# Interface mutations in a minibinder against the ferric uptake regulation protein

The target was the ferric uptake regulation protein.

Target sequence: MHAHDHHEHHGNDLTKAAQATLEKSGEQWTTMRERVFEALAGFDKPASAYDIAEAVSRAEGRRVAANSVYRILDLFVGANLARRVESANAYMANTHPDCLHDCIFLVCDNCGQTTHIDDDSITRTVRAAAKDMGFSPERPVIEVRGKCADCD

Starting binder sequence: GPSDAYIVVKPQRFPNPWKGGRLTPAFLALAVFRDPRTGKMELRVKMVFVRKGSKPADVRADALRAVRARVRRAMQ

Folding the sequences together gives this model.
Amino acid sequence: MHAHDHHEHHGNDLTKAAQATLEKSGEQWTTMRERVFEALAGFDKPASAYDIAEAVSRAEGRRVAANSVYRILDLFVGANLARRVESANAYMANTHPDCLHDCIFLVCDNCGQTTHIDDDSITRTVRAAAKDMGFSPERPVIEVRGKCADCD
Amino acid sequence: GPSDAYIVVKPQRFPNPWKGGRLTPAFLALAVFRDPRTGKMELRVKMVFVRKGSKPADVRADALRAVRARVRRAMQ
């Protein structure tokens, strides 16, 4: 197996990778930022700032305002710890926070389940097509529609 | 405004992630536009696989509509 710089992180490993990435960006990893990241990472589909604030409030045992969560989520997007899913006005944790690869979302037409993947073939095809249009994207957000195995 | 986006829709046979990499017909819709808030050139991409029983022309139209919707949302 060739060594690759593409690593998907889960659970405690994902949180540690997110912490390292955020600290490398010059930001501090506070208890609240950790709580927000853990809540975000606990969703298996895109979650709104409201959904995340509710999850953080439950974990903290006190009400946490969505506005406070929104600012932290924006910080995470800027640091590549989260990705905004524009079609859902929602957020997903980036399972490769130490990696600056293209964001590819698989969206099931039937159930709406959204999965983040890496796929070099999709990336290459998209970048080649963009170049033919005179554009060299840094990090395109690619949505791929289809029907998942459960719905097919 | 959103009418300023440069949009291309290309037919493509592509390894389908939902079908174990099976080559499946798809439409790749790309939109290049200038974000009015930042002034930066942006790209939005929608790839739509042709489902069994669907007409390719309908899927192409869907891909075009979907990428236009993403441009509109990004510009707001």
């Amino acid at each position: 197996m060739h060594a690759h710089d593409h690593h998907e992180h889960h659970g405690n490993d994902l949180t540690k990778a997110a912490q390292a990435t955020l600290e490398k960006s010059g930001e501090q990893w506070t208890t609240m930022r950790e709580r927000v990241f853990e809540a975000l990472a606990g969703f298996d589909k895109p979650a709104s700032a409201y959904d995340i604030a509710e999850a953080v409030s439950r974990a903290e045992g006190r009400r946490v305002a969505a506005n406070s969560v929104y600012r932290i989520l924006d910080l995470f997007v800027g640091a590549n710890l989260a990705r905004r899913v524009e079609s859902a006005n929602a957020y997903m944790a980036n399972t490769h926070p130490d990696c600056l690869h293209d964001c590819i979302f698989l969206v099931c037409d039937n159930c709406g389940q959204t999965t983040h993947i890496d796929d070099d073939s999709i990336t290459r095809t998209v970048r080649a097509a963009a170049k033919d249009m005179g554009f060299s994207p840094e990090r395109p957000v690619i949505e791929v529609r289809g029907k998942c195995a459960d719905c097919d | 405004g959103p009418s300023d986006a440069y949009i291309v829709v290309k037919p493509q046979r592509f390894p389908n992630p939902w079908k174990g990499g099976r080559l499946t017909p798809a439409f790749l819709a790309l939109a290049v536009f200038r974000d009015p808030r930042t002034g930066k050139m942006e790209l939005r991409v929608k790839m739509v696989f042709v489902r069994k029983g669907s007409k390719p022309a309908d899927v192409r139209a869907d891909a075009l509509r979907a990428v236009r919707a993403r441009v509109r949302r990004a510009m707001q």

All structures and changes in binding were predicted computationally, and none was measured in the laboratory.

## The paired strands and the adjoining hydrophobic surface

Trial 1 introduced F49->V in the binder's third strand, where F49 lay against target V144 and shared a backbone hydrogen bond with target R145. With this mutation, predicted affinity rose sharply, and the variant became the running best. V49 kept the hydrogen bond and contacted target G146, while binder K10 and Q12 gained contacts on the target helix. A compact, β-branched residue probably suited the strand pairing better than an aromatic ring.

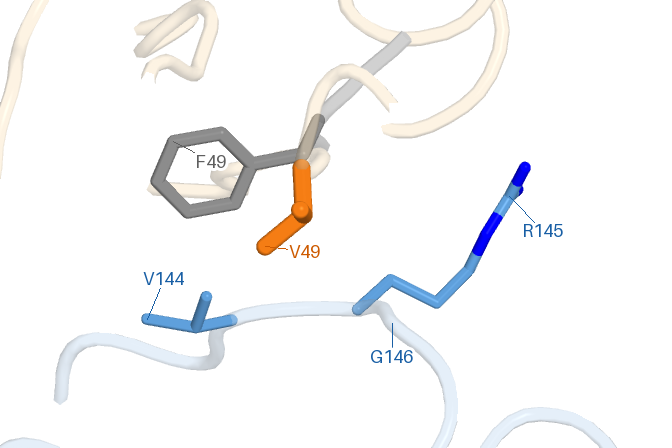
F49->V near target V144, R145 and G146, with the old side chain in gray, the new one in orange and target residues in blue. In every panel, a dashed line is a polar contact in that particular model; the description keeps to bonds found in a majority of the models.

Trial 2 combined L30->I, K46->V and M47->L. L30 had touched target V126 and A129, K46 had formed a salt bridge with target E143, and M47 had contacted target I122 and V144. Predicted binding showed no clear shift, and the running best stood. I30 added target M133, V46 traded the salt bridge for contact with target R145, and L47 lost target I122. Gains and losses may have cancelled.

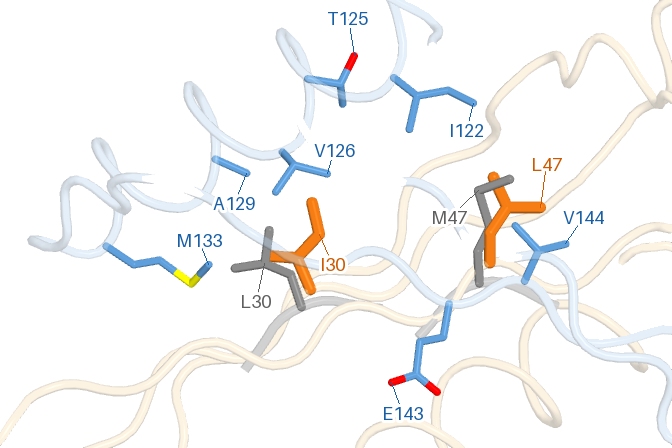
M47->L and L30->I near target I122, V126, A129, M133 and V144.

Trial 3 made L30->A in the second strand, shortening a side chain that rested on target V126 and A129. This binder was predicted to underperform the running best by a wide margin. A30 only grazed target M133, suggesting that a larger hydrophobic residue was needed to reach the helix.

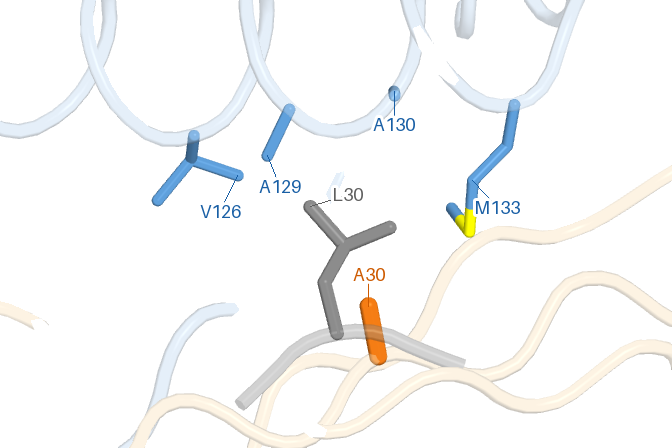
L30->A beside target V126, A129, A130 and M133.

Trial 4 tested L43->Y in the third strand, where leucine met target loop residues F135, P137 and P140. The mutation was unfavorable for predicted binding. Y43 retained these partners, although binder L30 lost contact with target V126. The rigid ring may have disturbed neighboring packing.

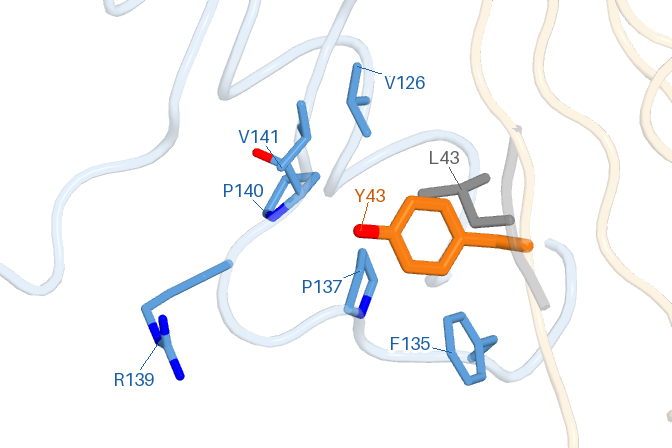
L43->Y among target V126, F135, P137 and P140.

## The binder helix and flanking loops

Trial 5 combined Y6->A in the first strand with A66->S and R70->M in the helix. Y6 had contacted target M133, A66 had brushed target R145, and R70 had formed salt bridges with target E86 and E143. The variant was predicted to engage the target more tightly than the running best, and all three mutations were carried forward. S66 hydrogen-bonded to target R145, A6 and M70 made little contact, and binder R73 replaced R44 and R70 in pairing with target E86. The new hydrogen bond may have helped, but no mutation was isolated.

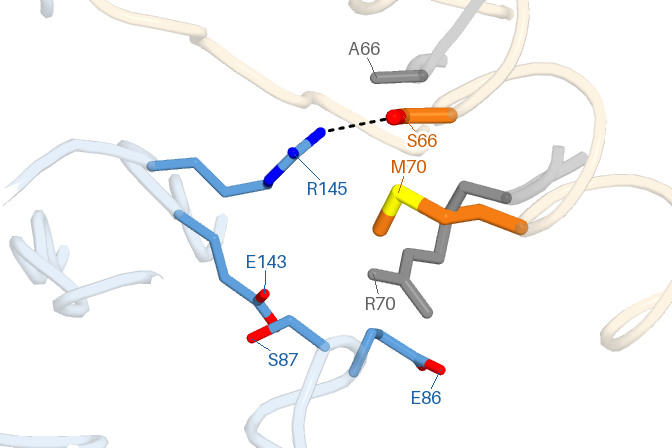
R70->M and A66->S with target E86, S87, E143 and R145.

Trial 6 introduced R51->E in a binder loop, where arginine lay against target K147. Computed affinity rose with this change, which joined the running best. E51 stayed against that lysine and hydrogen-bonded to its backbone. An acidic residue probably suited the positive neighbor well enough to outweigh repulsion from target D152.

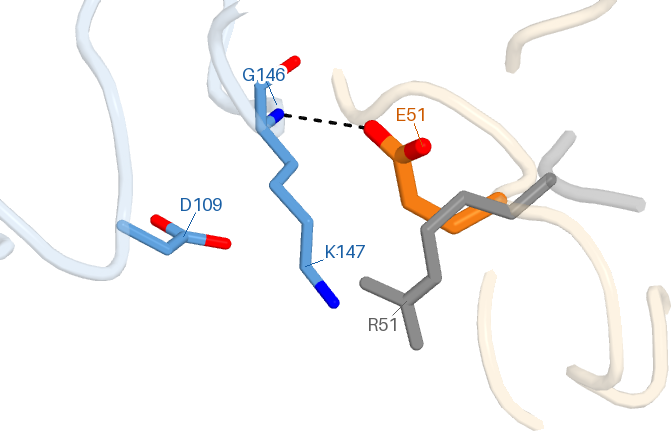
R51->E near target D109, G146 and K147.

Trial 7 made P17->V at a loop proline that contacted target L106 and I117. Predicted binding moved steeply downward. The complex could not be modelled reliably, leaving the valine's contacts unknown. Proline's constrained backbone may have held the loop in shape.

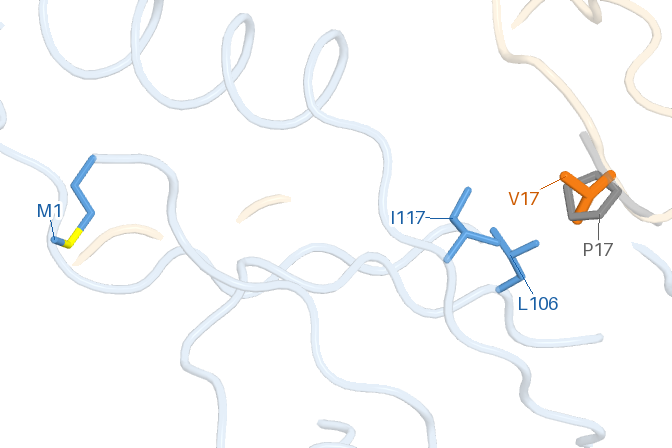
P17->V with target M1, L106 and I117.

Trial 8 tested P15->K in the first strand, where proline only skimmed target D119. The variant roughly matched the running best in predicted binding and was not retained. K15 also made only marginal contact with that aspartate, apparently too little for the opposite charges to matter.

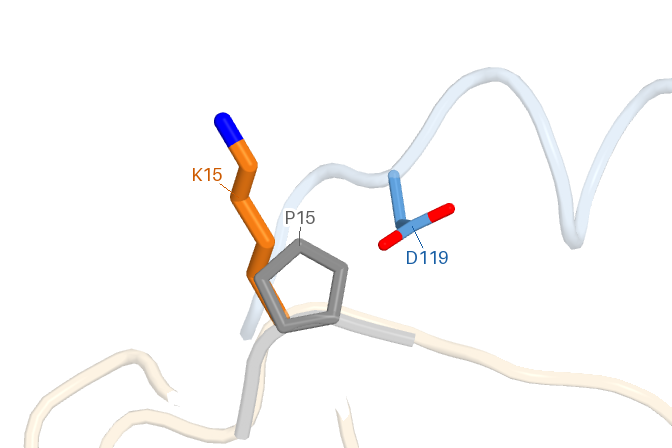
P15->K beside target D119.

Trial 9 combined P17->R, D62->E and M70->L. P17 had rested on target L106 and I117, D62 had formed a salt bridge with target R145, and M70 had grazed target E86. The set was strongly unfavorable for modelled binding. R17 lost target L106, E62 kept the salt bridge but approached the like-charged target D109, and L70 remained peripheral. Given trial 7, losing the proline was a plausible cause, although the other mutations could have contributed.

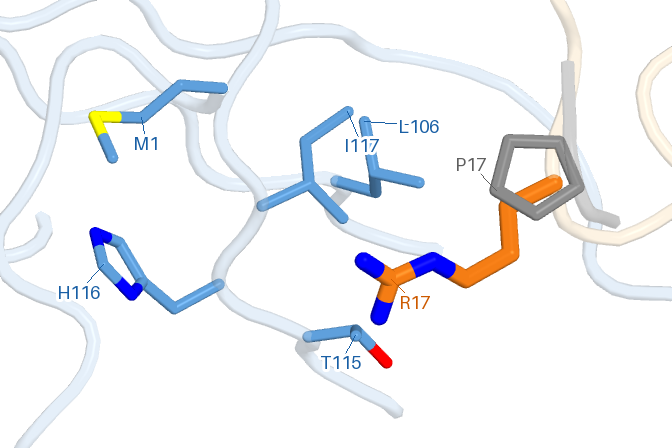
P17->R near target L106, T115, H116 and I117.

## The binder sheet against the target helix and strand

Trial 10 combined P15->R, L30->I and L43->M. P15 had skimmed target D119, L30 had contacted target V126, A130 and M133, and L43 had met target F135 and P137. The variant was predicted to bind about as tightly as the running best, which stood. R15 remained marginal, I30 kept only target M133, and M43 added target V126 and P140. The flexible methionine may have covered surface that isoleucine vacated.

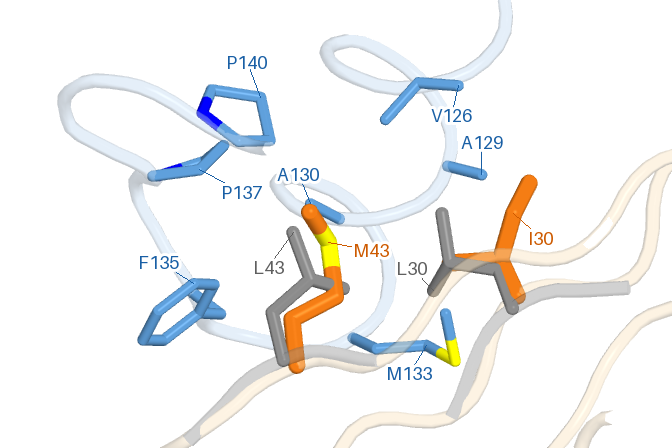
L43->M and L30->I among target V126, M133, F135, P137 and P140.

Trial 11 introduced A6->I, V45->L and M47->I. A6 had scarcely reached target M133, V45 had contacted target V126 and I142, and M47 had spanned target I122 and V144. With these mutations, predicted affinity fell sharply. I6 remained marginal, L45 lost target I142, and I47 lost target I122, although backbone hydrogen bonds still joined the strands. Altered side-chain shape at 45 or 47 probably spoiled the fit, but their effects were not separated.

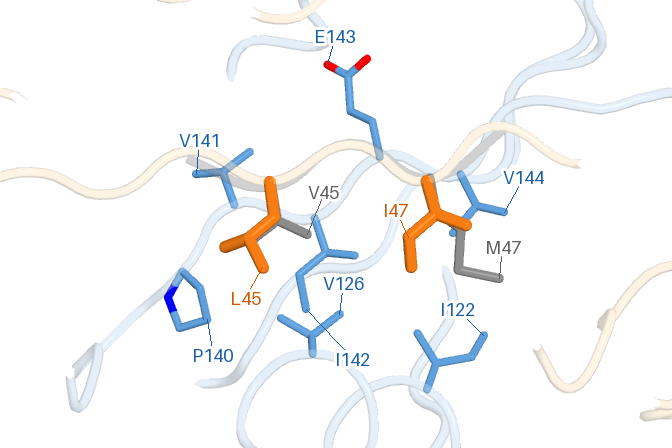
M47->I and V45->L with target I122, V126, I142, E143 and V144.

Trial 12 tested M47->L alone, replacing the methionine that lay against target I122 and V144. The predicted change in binding was downward. L47 preserved the backbone hydrogen bonds to target E143 and R145 but lost target I122, and binder Q12 lost its hydrogen bonds to the target helix. Methionine's longer reach probably mattered, although the accompanying mutations in trial 2 had apparently offset its loss in an earlier background.

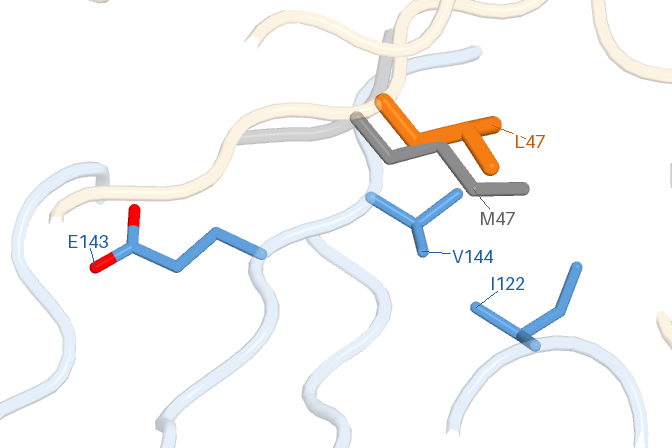
M47->L beside target I122, E143 and V144.

Trial 13 made K46->I, replacing a lysine that lay along target E143 and R145 and formed a salt bridge with the former. This binder was predicted to underperform the running best. I46 touched both residues but could not pair charges. The salt bridge therefore seemed useful, though the combination containing K46->V in trial 2 had tolerated its removal.

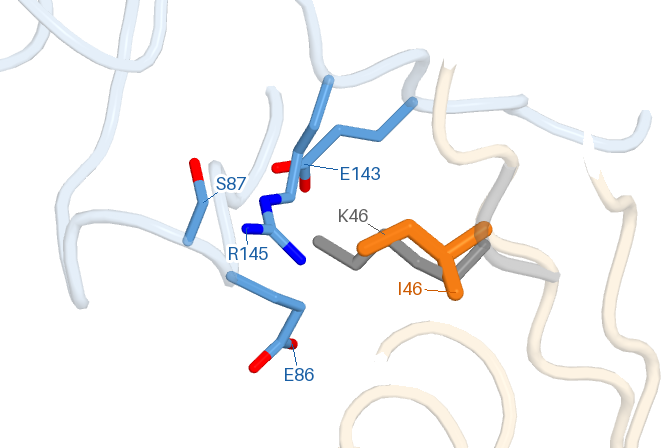
K46->I near target E86, S87, E143 and R145.

Trial 14 introduced A6->V, where alanine only brushed target M133. The mutation was essentially neutral for predicted binding and was not kept. V6 settled against that methionine while binder L30 lost contact with it, so one contact may simply have replaced another.

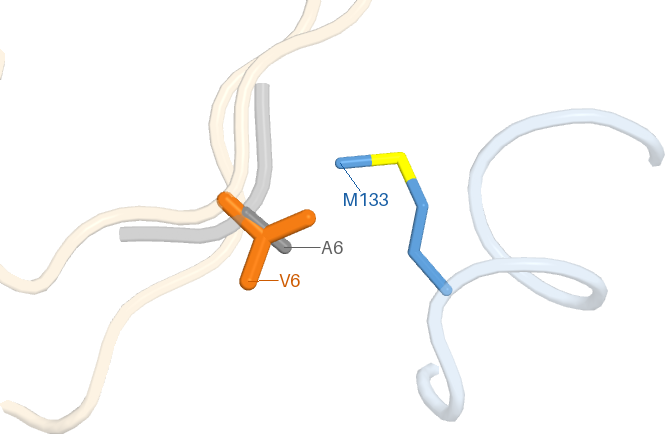
A6->V beside target M133.

## Loop contacts and the charged surface

Trial 15 tested W18->M in a binder loop. The tryptophan had nestled among target L106, V107, C108, Q113, T114, T115, K147 and C148, with a hydrogen bond to T115. The variant was predicted to engage the target less tightly than the running best. M18 reached only target L106, Q113, T114 and C148 and lacked the hydrogen bond. A narrow side chain probably could not replace the broad indole ring.

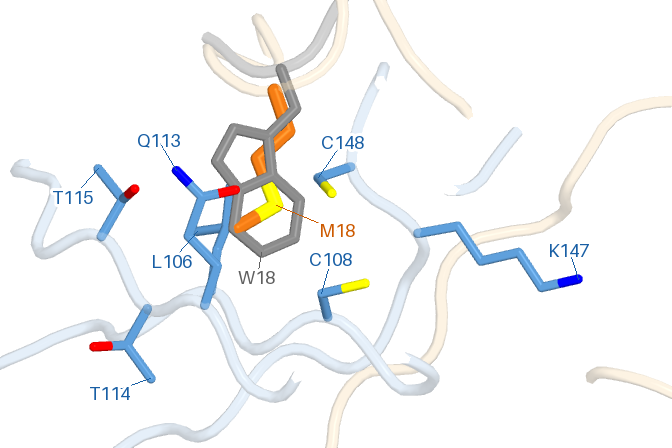
W18->M among target L106, C108, Q113, T114, T115, K147 and C148.

Trial 16 combined I7->E, E51->K and D62->N. I7 had grazed target M133, E51 had hydrogen-bonded to the backbone of target K147, and D62 had paired with target R145. Computed affinity dropped steeply with these changes. E7 remained marginal, K51 placed a positive charge near target K147, and N62 reduced the salt bridge to a hydrogen bond. Poorer charge complementarity was the likely reason, though no single mutation could be held responsible.

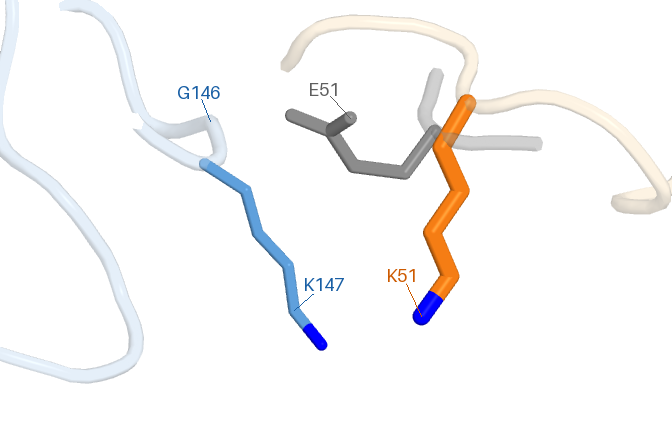
E51->K beside target G146 and K147.

Trial 17 combined L28->F, E51->Q and D62->L. L28, in the second strand, had contacted target V126, while E51 and D62 had engaged target K147 and R145, respectively. Predicted binding shifted far downward. F28 added target T125 and A129, but Q51 lost the backbone hydrogen bond and L62 lost the salt bridge. As in trial 16, removing both acidic residues probably weighed heavily, although the ring's own effect was unresolved.

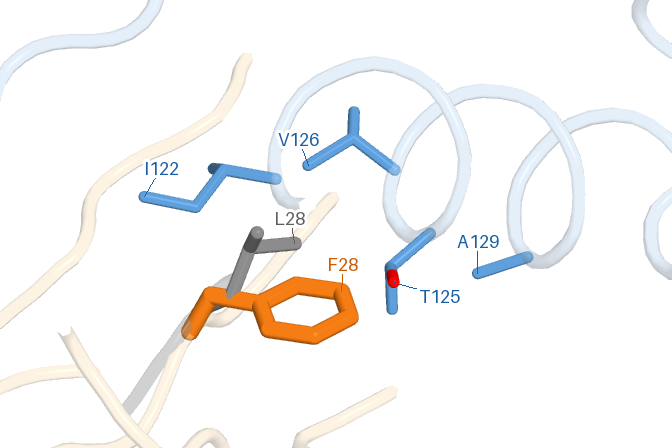
L28->F near target I122, T125, V126 and A129.

Trial 18 made R73->L in the binder helix, where arginine formed a salt bridge with target E86 but also sat near the positive target R84. The variant approximately matched the running best in predicted binding and was not adopted. L73 made no persistent target contact, and binder R44 took over the salt bridge, which may have compensated.

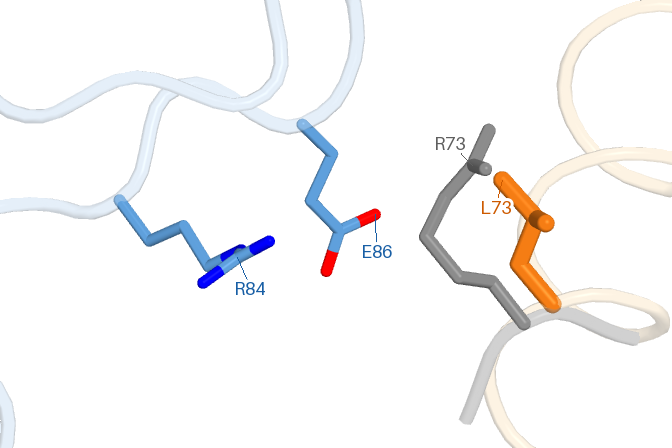
R73->L with target R84 and E86.

## The complete interface

The best design overall emerged from trial 6 and carried Y6->A, F49->V, R51->E, A66->S and R70->M. Its predicted binding was far stronger than that of the starting design.

Final binder sequence: GPSDAAIVVKPQRFPNPWKGGRLTPAFLALAVFRDPRTGKMELRVKMVVVEKGSKPADVRADALRSVRAMVRRAMQ

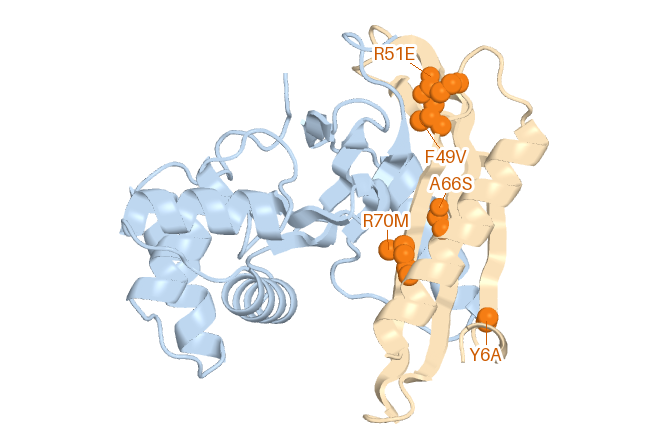
The final complex, with the target in pale blue, the binder in pale orange and side chains that differ from the start as orange spheres.

The predictions favored a binder strand paired with the backbone of target E143 and R145, with valine rather than phenylalanine at position 49. Beside it, they favored hydrophobic residues of suitable reach: M47 toward target I122, a leucine-sized residue at 30 against the target helix, and leucine at 43 against target F135 and P137. Isoleucine at 30 and methionine at 43 were tolerated in combination, and support for V45 came only from a combined trial. In the binder loop over target L106, proline was preferred at 17 and tryptophan at 18.

The predictions also favored complementary charges, with binder K46 opposite target E143, E51 beside target K147 and, less certainly, D62 opposite target R145, where binder S66 added a hydrogen bond. Binder positions 6, 15 and 73 tolerated the single mutations tried. The changes to avoid, on this computed evidence, were replacing P17 or W18, trimming L30 to alanine, placing tyrosine at 43, exchanging K46 or M47 alone for a branched hydrophobic residue, and removing the acidic residues that faced target R145 and K147.